# Designing a minibinder against an amidoligase

The binder covers a surface of a Bacillota amidoligase where an exposed strand edge runs beside helices bearing both hydrophobic and charged side chains. Nothing here is measured: all structures and outcomes are computed predictions.

Target: MAGTEFLQGRFGIEIEMTGITRNKAANTVAKYLRGTVDKLYDSYDTHRITTEDGRVWTIVSDISILPQKKVNGENVSADKTYSVELISPILTYNEDIETLQEIVRNLRNAGAFSERQNRTGVHYLK

Starting 63-residue minibinder: VDEPLDFPTREVTLPRKDIVLTITGAARRPDGTIVFTATFTEDGESLDVRIFADAAALALLRR

Modelled complex:
Amino acid sequence: MAGTEFLQGRFGIEIEMTGITRNKAANTVAKYLRGTVDKLYDSYDTHRITTEDGRVWTIVSDISILPQKKVNGENVSADKTYSVELISPILTYNEDIETLQEIVRNLRNAGAFSERQNRTGVHYLK
Amino acid sequence: VDEPLDFPTREVTLPRKDIVLTITGAARRPDGTIVFTATFTEDGESLDVRIFADAAALALLRR
Repeated sequence: MAGTEFLQGRFGIEIEMTGITRNKAANTVAKYLRGTVDKLYDSYDTHRITTEDGRVWTIVSDISILPQKKVNGENVSADKTYSVELISPILTYNEDIETLQEIVRNLRNAGAFSERQNRTGVHYLK
Repeated sequence: VDEPLDFPTREVTLPRKDIVLTITGAARRPDGTIVFTATFTEDGESLDVRIFADAAALALLRR
């Protein structure tokens, strides 16, 4: 409880990940939230997850995310469907924080992991 | 361009205590929203997160 005051108001989150496809991430989130997935055939391959309360969680591609998957315990390059960003609706701490924590757990259990920007390396020199 | 803010790294205790939120940075966007850079961690594995809050969140920063 202590130290959470900065979330007392309305907030939103973005979770950046790889390791699973956008489709798998959308289905994982929708299963937990008991939501409906709508695919937009747009340039971001957007998946919208609409929950019974009318709120929408959105999954898109994100060029800043290095696509990867695990093969025999190793992270290897993967195709662009493994570039995954989850965007939440407006949340509040008291209503939504436990749901958010479980979404994180479910995504990780489905195979998601992060490799965030700010890595010194060859690929961002290109 | 986002304005970086002094925000010491901190862990945030949440109701599911085995999933820890660690805030590592903050910045103010031109529209006044505050963006926190963070991770959710469980069992040594993490997902990167950005948290977007309104300017009222600044009043809650410990200094």

The binder's fourth strand pairs with target Gly12 to Glu16, a loop lies along the target helix carrying Gln101, and hydrophobic side chains surround target Phe6. Below, residues are the binder's unless marked as the target's.

## The strand edge and nearby arginines

In the third strand, Phe36 touches target Phe6, and Glu42 forms salt bridges with target Arg105 and Arg108. Is changing Phe36 to Lys and Glu42 to Phe expected to enhance or reduce affinity?

Prediction: Neither. Lys36 has no steady partner, while Phe42 rests against both arginines, perhaps making up for the lost contacts.

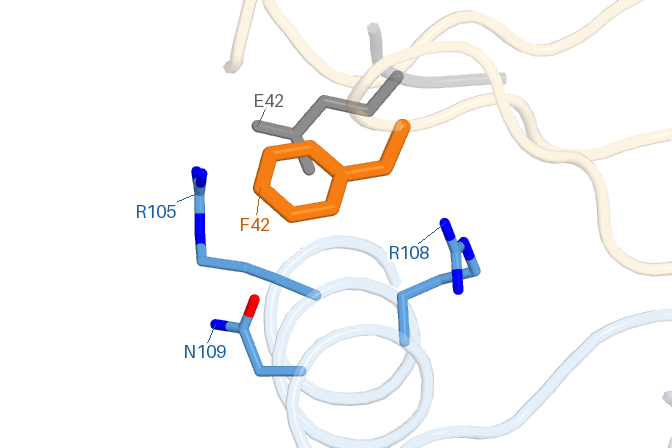
Glu42 to Phe beside target Arg105, Arg108 and Asn109, with the old side chain gray, the new one orange and target residues blue. Here and below, any dashes link polar atoms that lie close in one sampled model; the text counts only contacts that most of the models share.

Asp2, in a loop, makes no lasting target contact; Asp48, in the fourth strand, pairs with the backbone of target Glu16 and touches target Ser114 and Arg116. Does changing Asp2 to Asn and Asp48 to Pro improve binding?

Prediction: Yes, and both changes carry forward. Asn2 remains unengaged, while Pro48 keeps the pairing and leans on target Glu16 and Ser114. Removing a negative charge beside that glutamate may help, though neither change is tested alone.

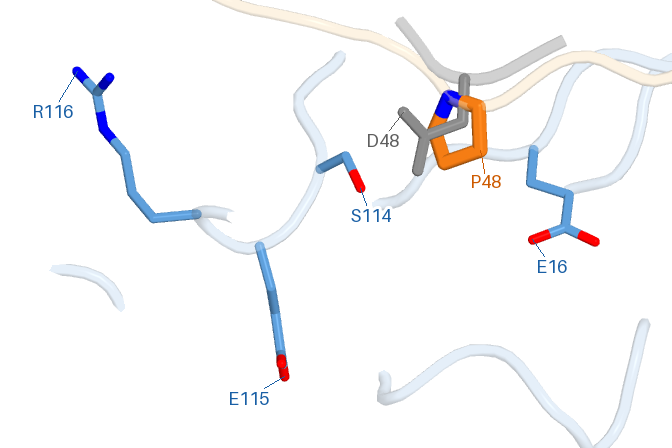
Asp48 to Pro beside target Glu16, Ser114 and Arg116.

## The helix-facing loop and the paired strand

Loop residue Leu14 touches target Ile97 and Gln101, and helix residue Ala57 touches target Phe6. Would a variant changing Leu14 to Lys and Ala57 to Pro beat the best design so far?

Prediction: Probably not; it would fall far short. Lys14 trades its packing for a backbone hydrogen bond with target Tyr93, and Pro57 leaves target Phe6. Lost hydrophobic contact and a proline-strained helix are plausible causes.

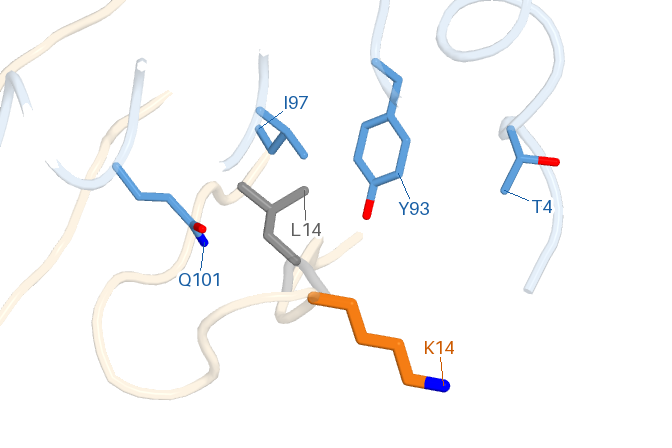
Leu14 to Lys beside target Tyr93, Ile97 and Gln101.

Glu42 bridges the target arginines; Phe52, in the fourth strand, pairs with target Gly12 and lies against target Glu14. Should changing Glu42 to Leu and Phe52 to Asp raise or lower affinity?

Prediction: Neither. Leu42 rests on both arginines, and Asp52 keeps the backbone pairing but brings like charge near target Glu14. A gain and a cost may cancel.

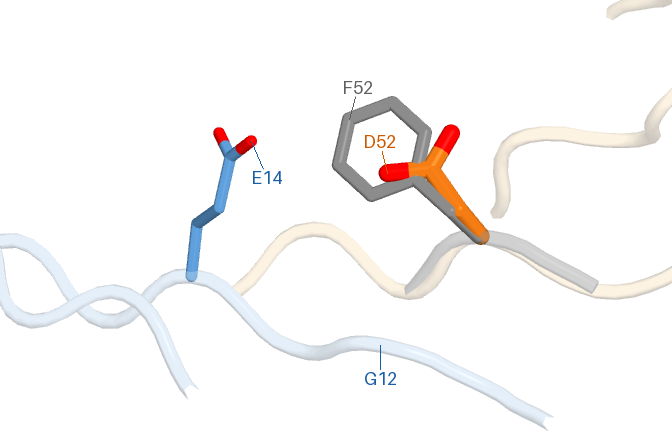
Phe52 to Asp beside target Gly12 and Glu14.

Next door, Ile51 nestles against target Phe11 and Ile13. Does changing Ile51 to Asn and the salt-bridging Glu42 to Ser improve binding?

Prediction: No, it makes binding far worse. The binder shifts, Asn51 finds no stable contact, and Ser42 only grazes target Arg108. A polar side chain probably suits the hydrophobic patch under position 51 poorly.

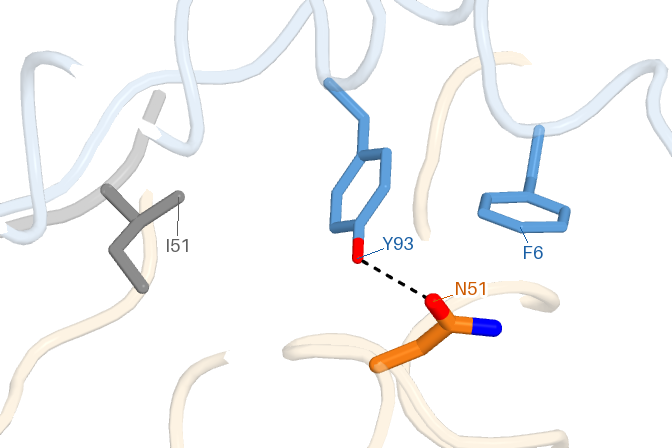
Ile51 to Asn near target Phe6 and Tyr93, with the old binder overlaid on the new pose.

Leu14 sits on target Ile97 and Gln101, and Phe52 on target Glu14. Would changing Leu14 to Phe and Phe52 to Tyr beat the best design so far?

Prediction: Probably not; they'd be even. Phe14 reaches target Thr4, Leu7, Tyr93 and Ile97, and Tyr52 hydrogen-bonds to target Glu14. Pro15 and Arg16 lose some packing, which may offset these gains.

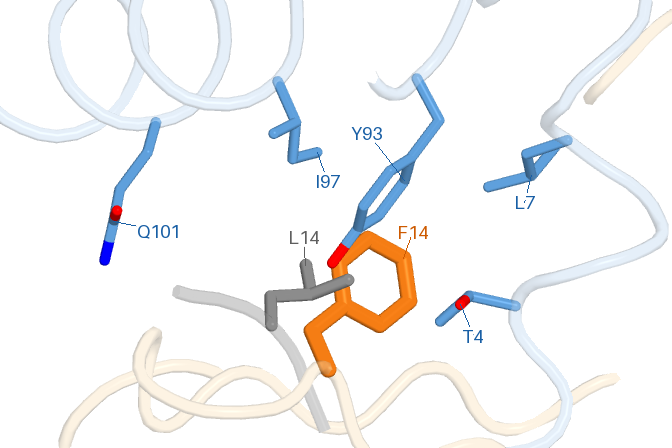
Leu14 to Phe beside target Thr4, Leu7, Tyr93 and Ile97.

Val12, in the first strand, touches target Thr4 and Phe6; Ala53, in the fourth, brushes target Arg10 and Phe11. Is changing Val12 to Asn and Ala53 to Leu expected to enhance or reduce affinity?

Prediction: Reduce it, greatly. The binder cannot be placed reliably, so there are no contacts to explain the loss.

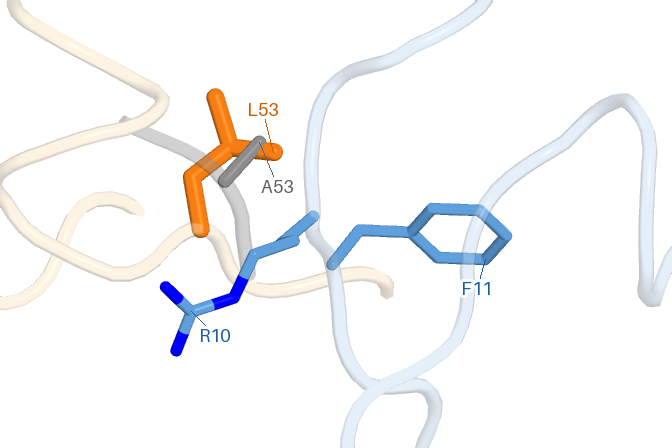
Ala53 to Leu beside target Arg10 and Phe11.

Loop residue Pro15 touches target Ile97 and Glu98, and Pro48 touches target Glu16 and Ser114. Does changing Pro15 to Ile and Pro48 to Lys improve binding?

Prediction: No, it's roughly neutral. Ile15 keeps the same partners and Lys48 keeps the backbone pairing, suggesting that neither proline ring is essential.

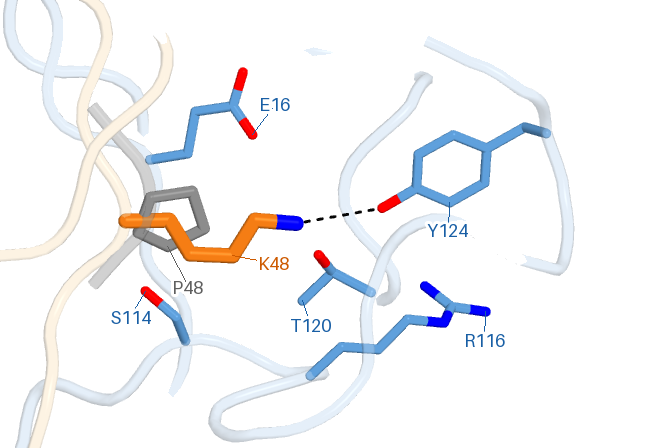
Pro48 to Lys beside target Glu16, Ser114 and Arg116.

## Around target Phe6 and Arg108

Leu21, in the second strand, skims target Phe6, while helix residue Leu61 rests against it. Would changing Leu21 to His and Leu61 to Phe beat the best design so far?

Prediction: Probably not; it would trail by a wide margin. Phe61 still meets target Phe6, but His21 only brushes target Gln101, and nearby Ile19 loses contacts with that helix. Added polarity or bulk may disturb the binder's packing.

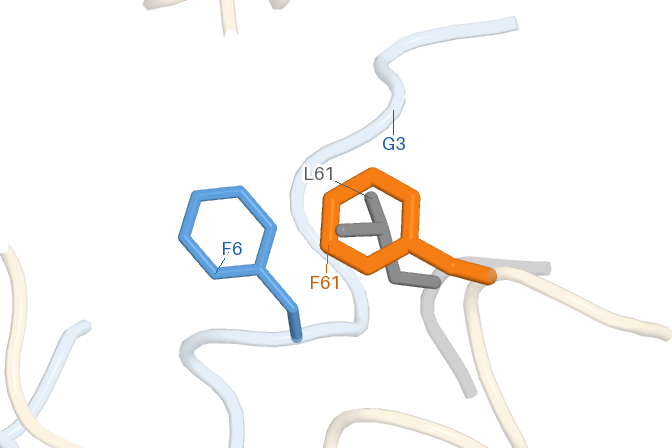
Leu61 to Phe beside target Gly3 and Phe6.

Glu42 still bridges the target arginines, and Phe52 meets target Gly12 and Glu14. Should changing Glu42 to Leu and Phe52 to Pro raise or lower affinity?

Prediction: Lower it. Leu42 now touches target Gln101, Val104 and Arg105, and Pro52 keeps its backbone pairing, but Leu14 leaves target Ile97 and Gln101. Proline may distort the strand and alter how the binder sits.

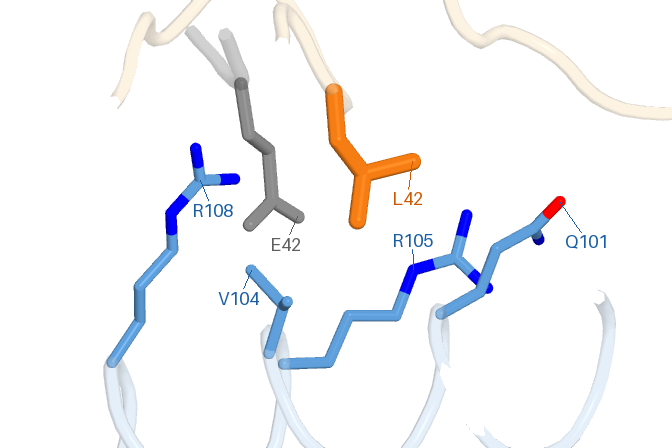
Glu42 to Leu beside target Gln101, Val104, Arg105 and Arg108.

With Glu42 on the target arginines and Leu61 on target Phe6, does changing Glu42 to Leu and Leu61 to Ala improve binding?

Prediction: Yes, and both changes carry forward. Leu42 lies against target Arg105 and Arg108, Leu47 regains the latter, and Ala61 still reaches target Phe6. Leucine may suit the arginines' hydrocarbon stems, with partner changes masking this earlier, but Ala61 could equally be responsible.

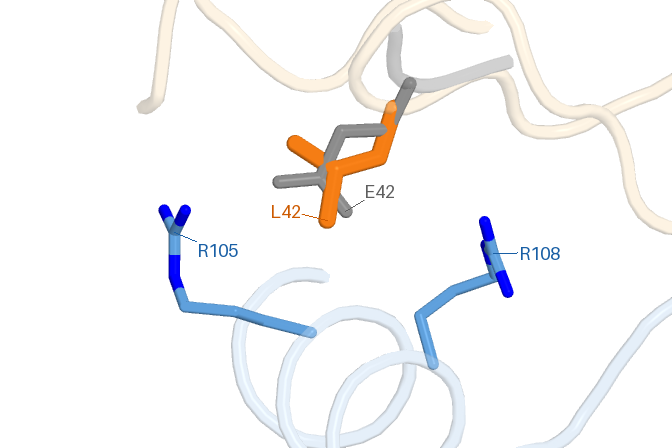
Glu42 to Leu beside target Arg105 and Arg108.

## The charged loop and the fourth strand

Loop residue Arg16 forms salt bridges with target Glu98 and Glu102; Leu47, in the fourth strand, touches target Ile15, Arg108 and Phe113. Would changing Arg16 to Lys and Leu47 to Tyr beat the best design so far?

Prediction: Probably not; it would fall short. Lys16 disengages despite its charge, while Tyr47 reaches target Met17, Val104 and Ser114. Leu14 and Pro15 also lose helix contacts, suggesting a displaced loop.

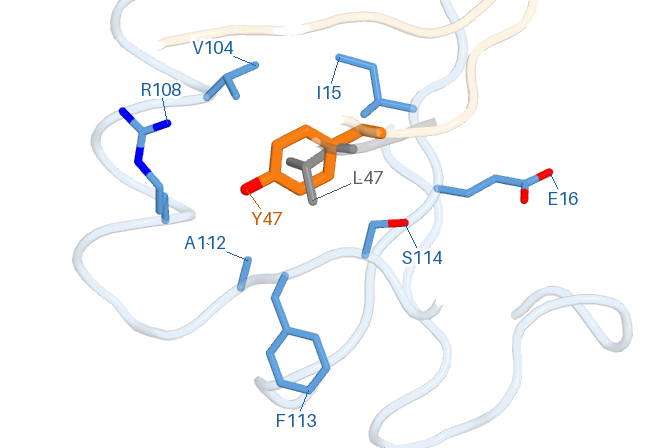
Leu47 to Tyr beside target Ile15, Val104, Arg108 and Phe113.

Leu47 fills the site by target Ile15, and Phe52 covers target Glu14. Is changing Leu47 to Tyr and Phe52 to Asp expected to enhance or reduce affinity?

Prediction: Reduce it sharply. Tyr47 sits as before, Asp52 faces like charge, and the loop loses the same contacts even with Arg16 present. That points toward tyrosine's bulk, possibly compounded by repulsion.

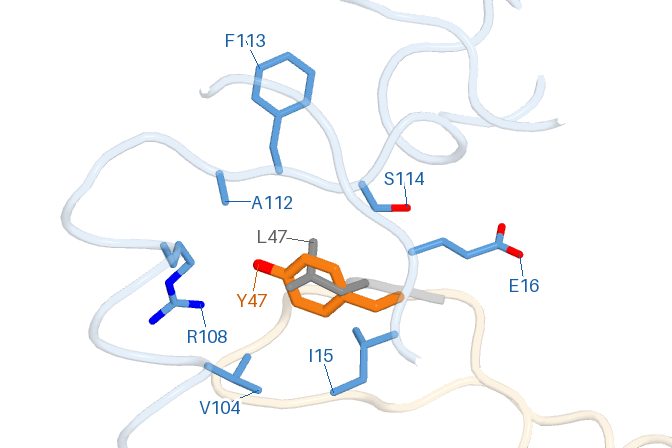
Leu47 to Tyr among target Ile15, Val104, Phe113 and Ser114.

Arg16 holds target Glu98, Gln101 and Glu102, and terminal Arg63 forms a salt bridge with target Glu5. Does changing Arg16 to Gln and Arg63 to Lys improve binding?

Prediction: No, it makes binding worse. Lys63 keeps its bridge, but Gln16 merely grazes target Tyr93, so the lost loop anchor is the likelier cause.

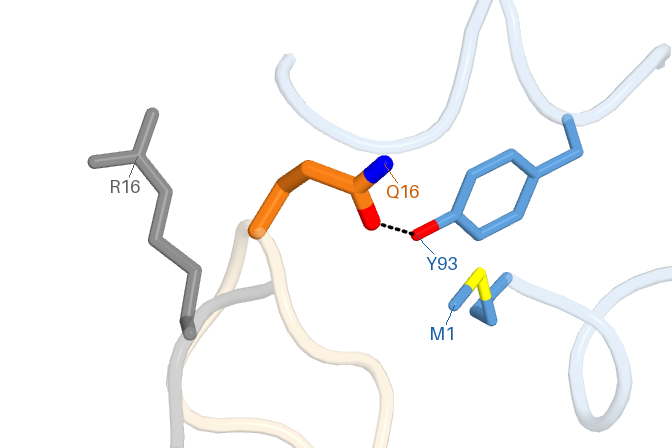
Arg16 to Gln near target Met1 and Tyr93, with the old binder overlaid on the new pose.

Loop residue Asp18 forms a salt bridge with target Arg105, and Phe52 lies on target Glu14. Would changing Asp18 to Glu and Phe52 to Arg beat the best design so far?

Prediction: Probably not; it would be far weaker. Arg52 gains a salt bridge with target Glu14, but Glu18 loses its own, and Leu14 and Pro15 lose helix contacts. The loop's disruption seems to outweigh the new charge pair.

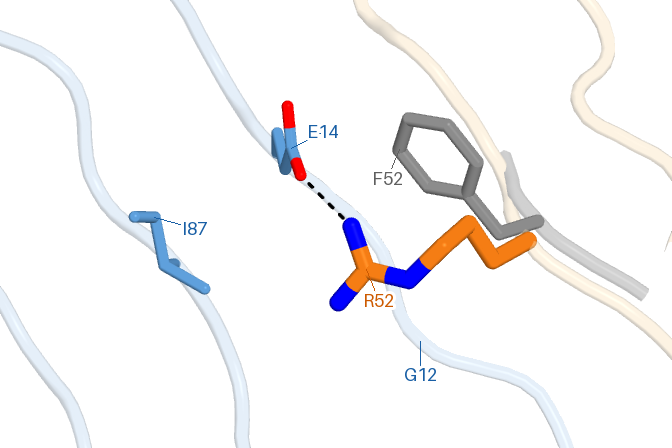
Phe52 to Arg beside target Gly12, Glu14 and Ile87.

Arg16 pairs with target Glu98 and Glu102, and Glu45, in the fourth strand, touches target Arg108. Should changing Arg16 to Tyr and Glu45 to Arg raise or lower affinity?

Prediction: Lower it greatly. Tyr16 stays on the helix without salt bridges, and Arg45 sits near target Lys70 and Arg108. Lost attraction and added repulsion may both contribute.

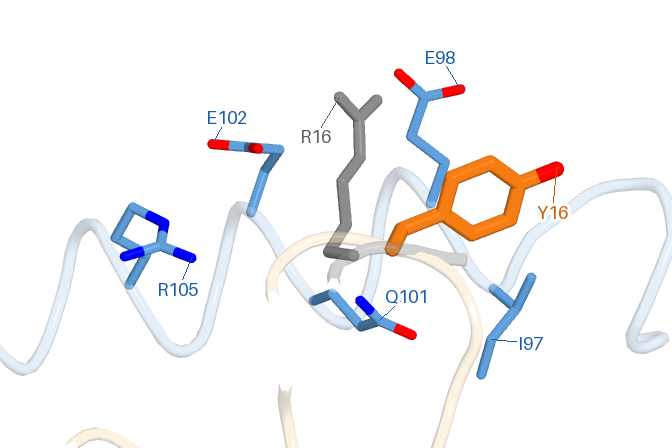
Arg16 to Tyr beside target Ile97, Glu98, Gln101 and Glu102.

## The whole interface

The best design overall carries Asp2 to Asn, Glu42 to Leu, Asp48 to Pro and Leu61 to Ala. Its interface is confidently modelled, and it is predicted to bind far better than the starting design.

Final design: VNEPLDFPTREVTLPRKDIVLTITGAARRPDGTIVFTATFTLDGESLPVRIFADAAALALARR

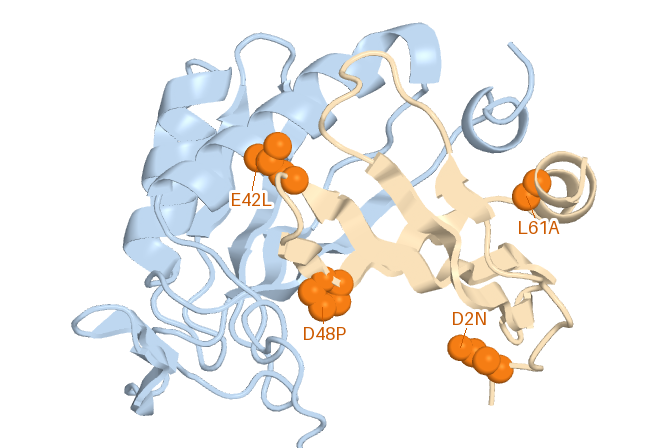
The final complex, with the target pale blue, the binder pale orange and changed side chains as orange spheres.

Because changes come in pairs, preferences at single positions are inferences. The predictions favor a strand whose backbone pairs with the target at positions 48, 50 and 52, with aliphatic side chains at 47 and 51. Proline or lysine fits at 48, and phenylalanine or tyrosine at 52. Hydrophobic Phe40 and Val49 and salt-bridging Arg50 also carry the modelled interface, but are never varied.

Along the target helices, the predictions favor a hydrophobic residue at 14, arginine at 16, aspartate at 18 and leucine at 42, with nonpolar side chains around target Phe6, where alanine suffices at 61. They disfavor polar replacements at 12, 14, 21 and 51, tyrosine at 47, proline at 52 or 57, and positive charge at 45. They also warn against gaining a local contact at the cost of the loop's hold on the target helix.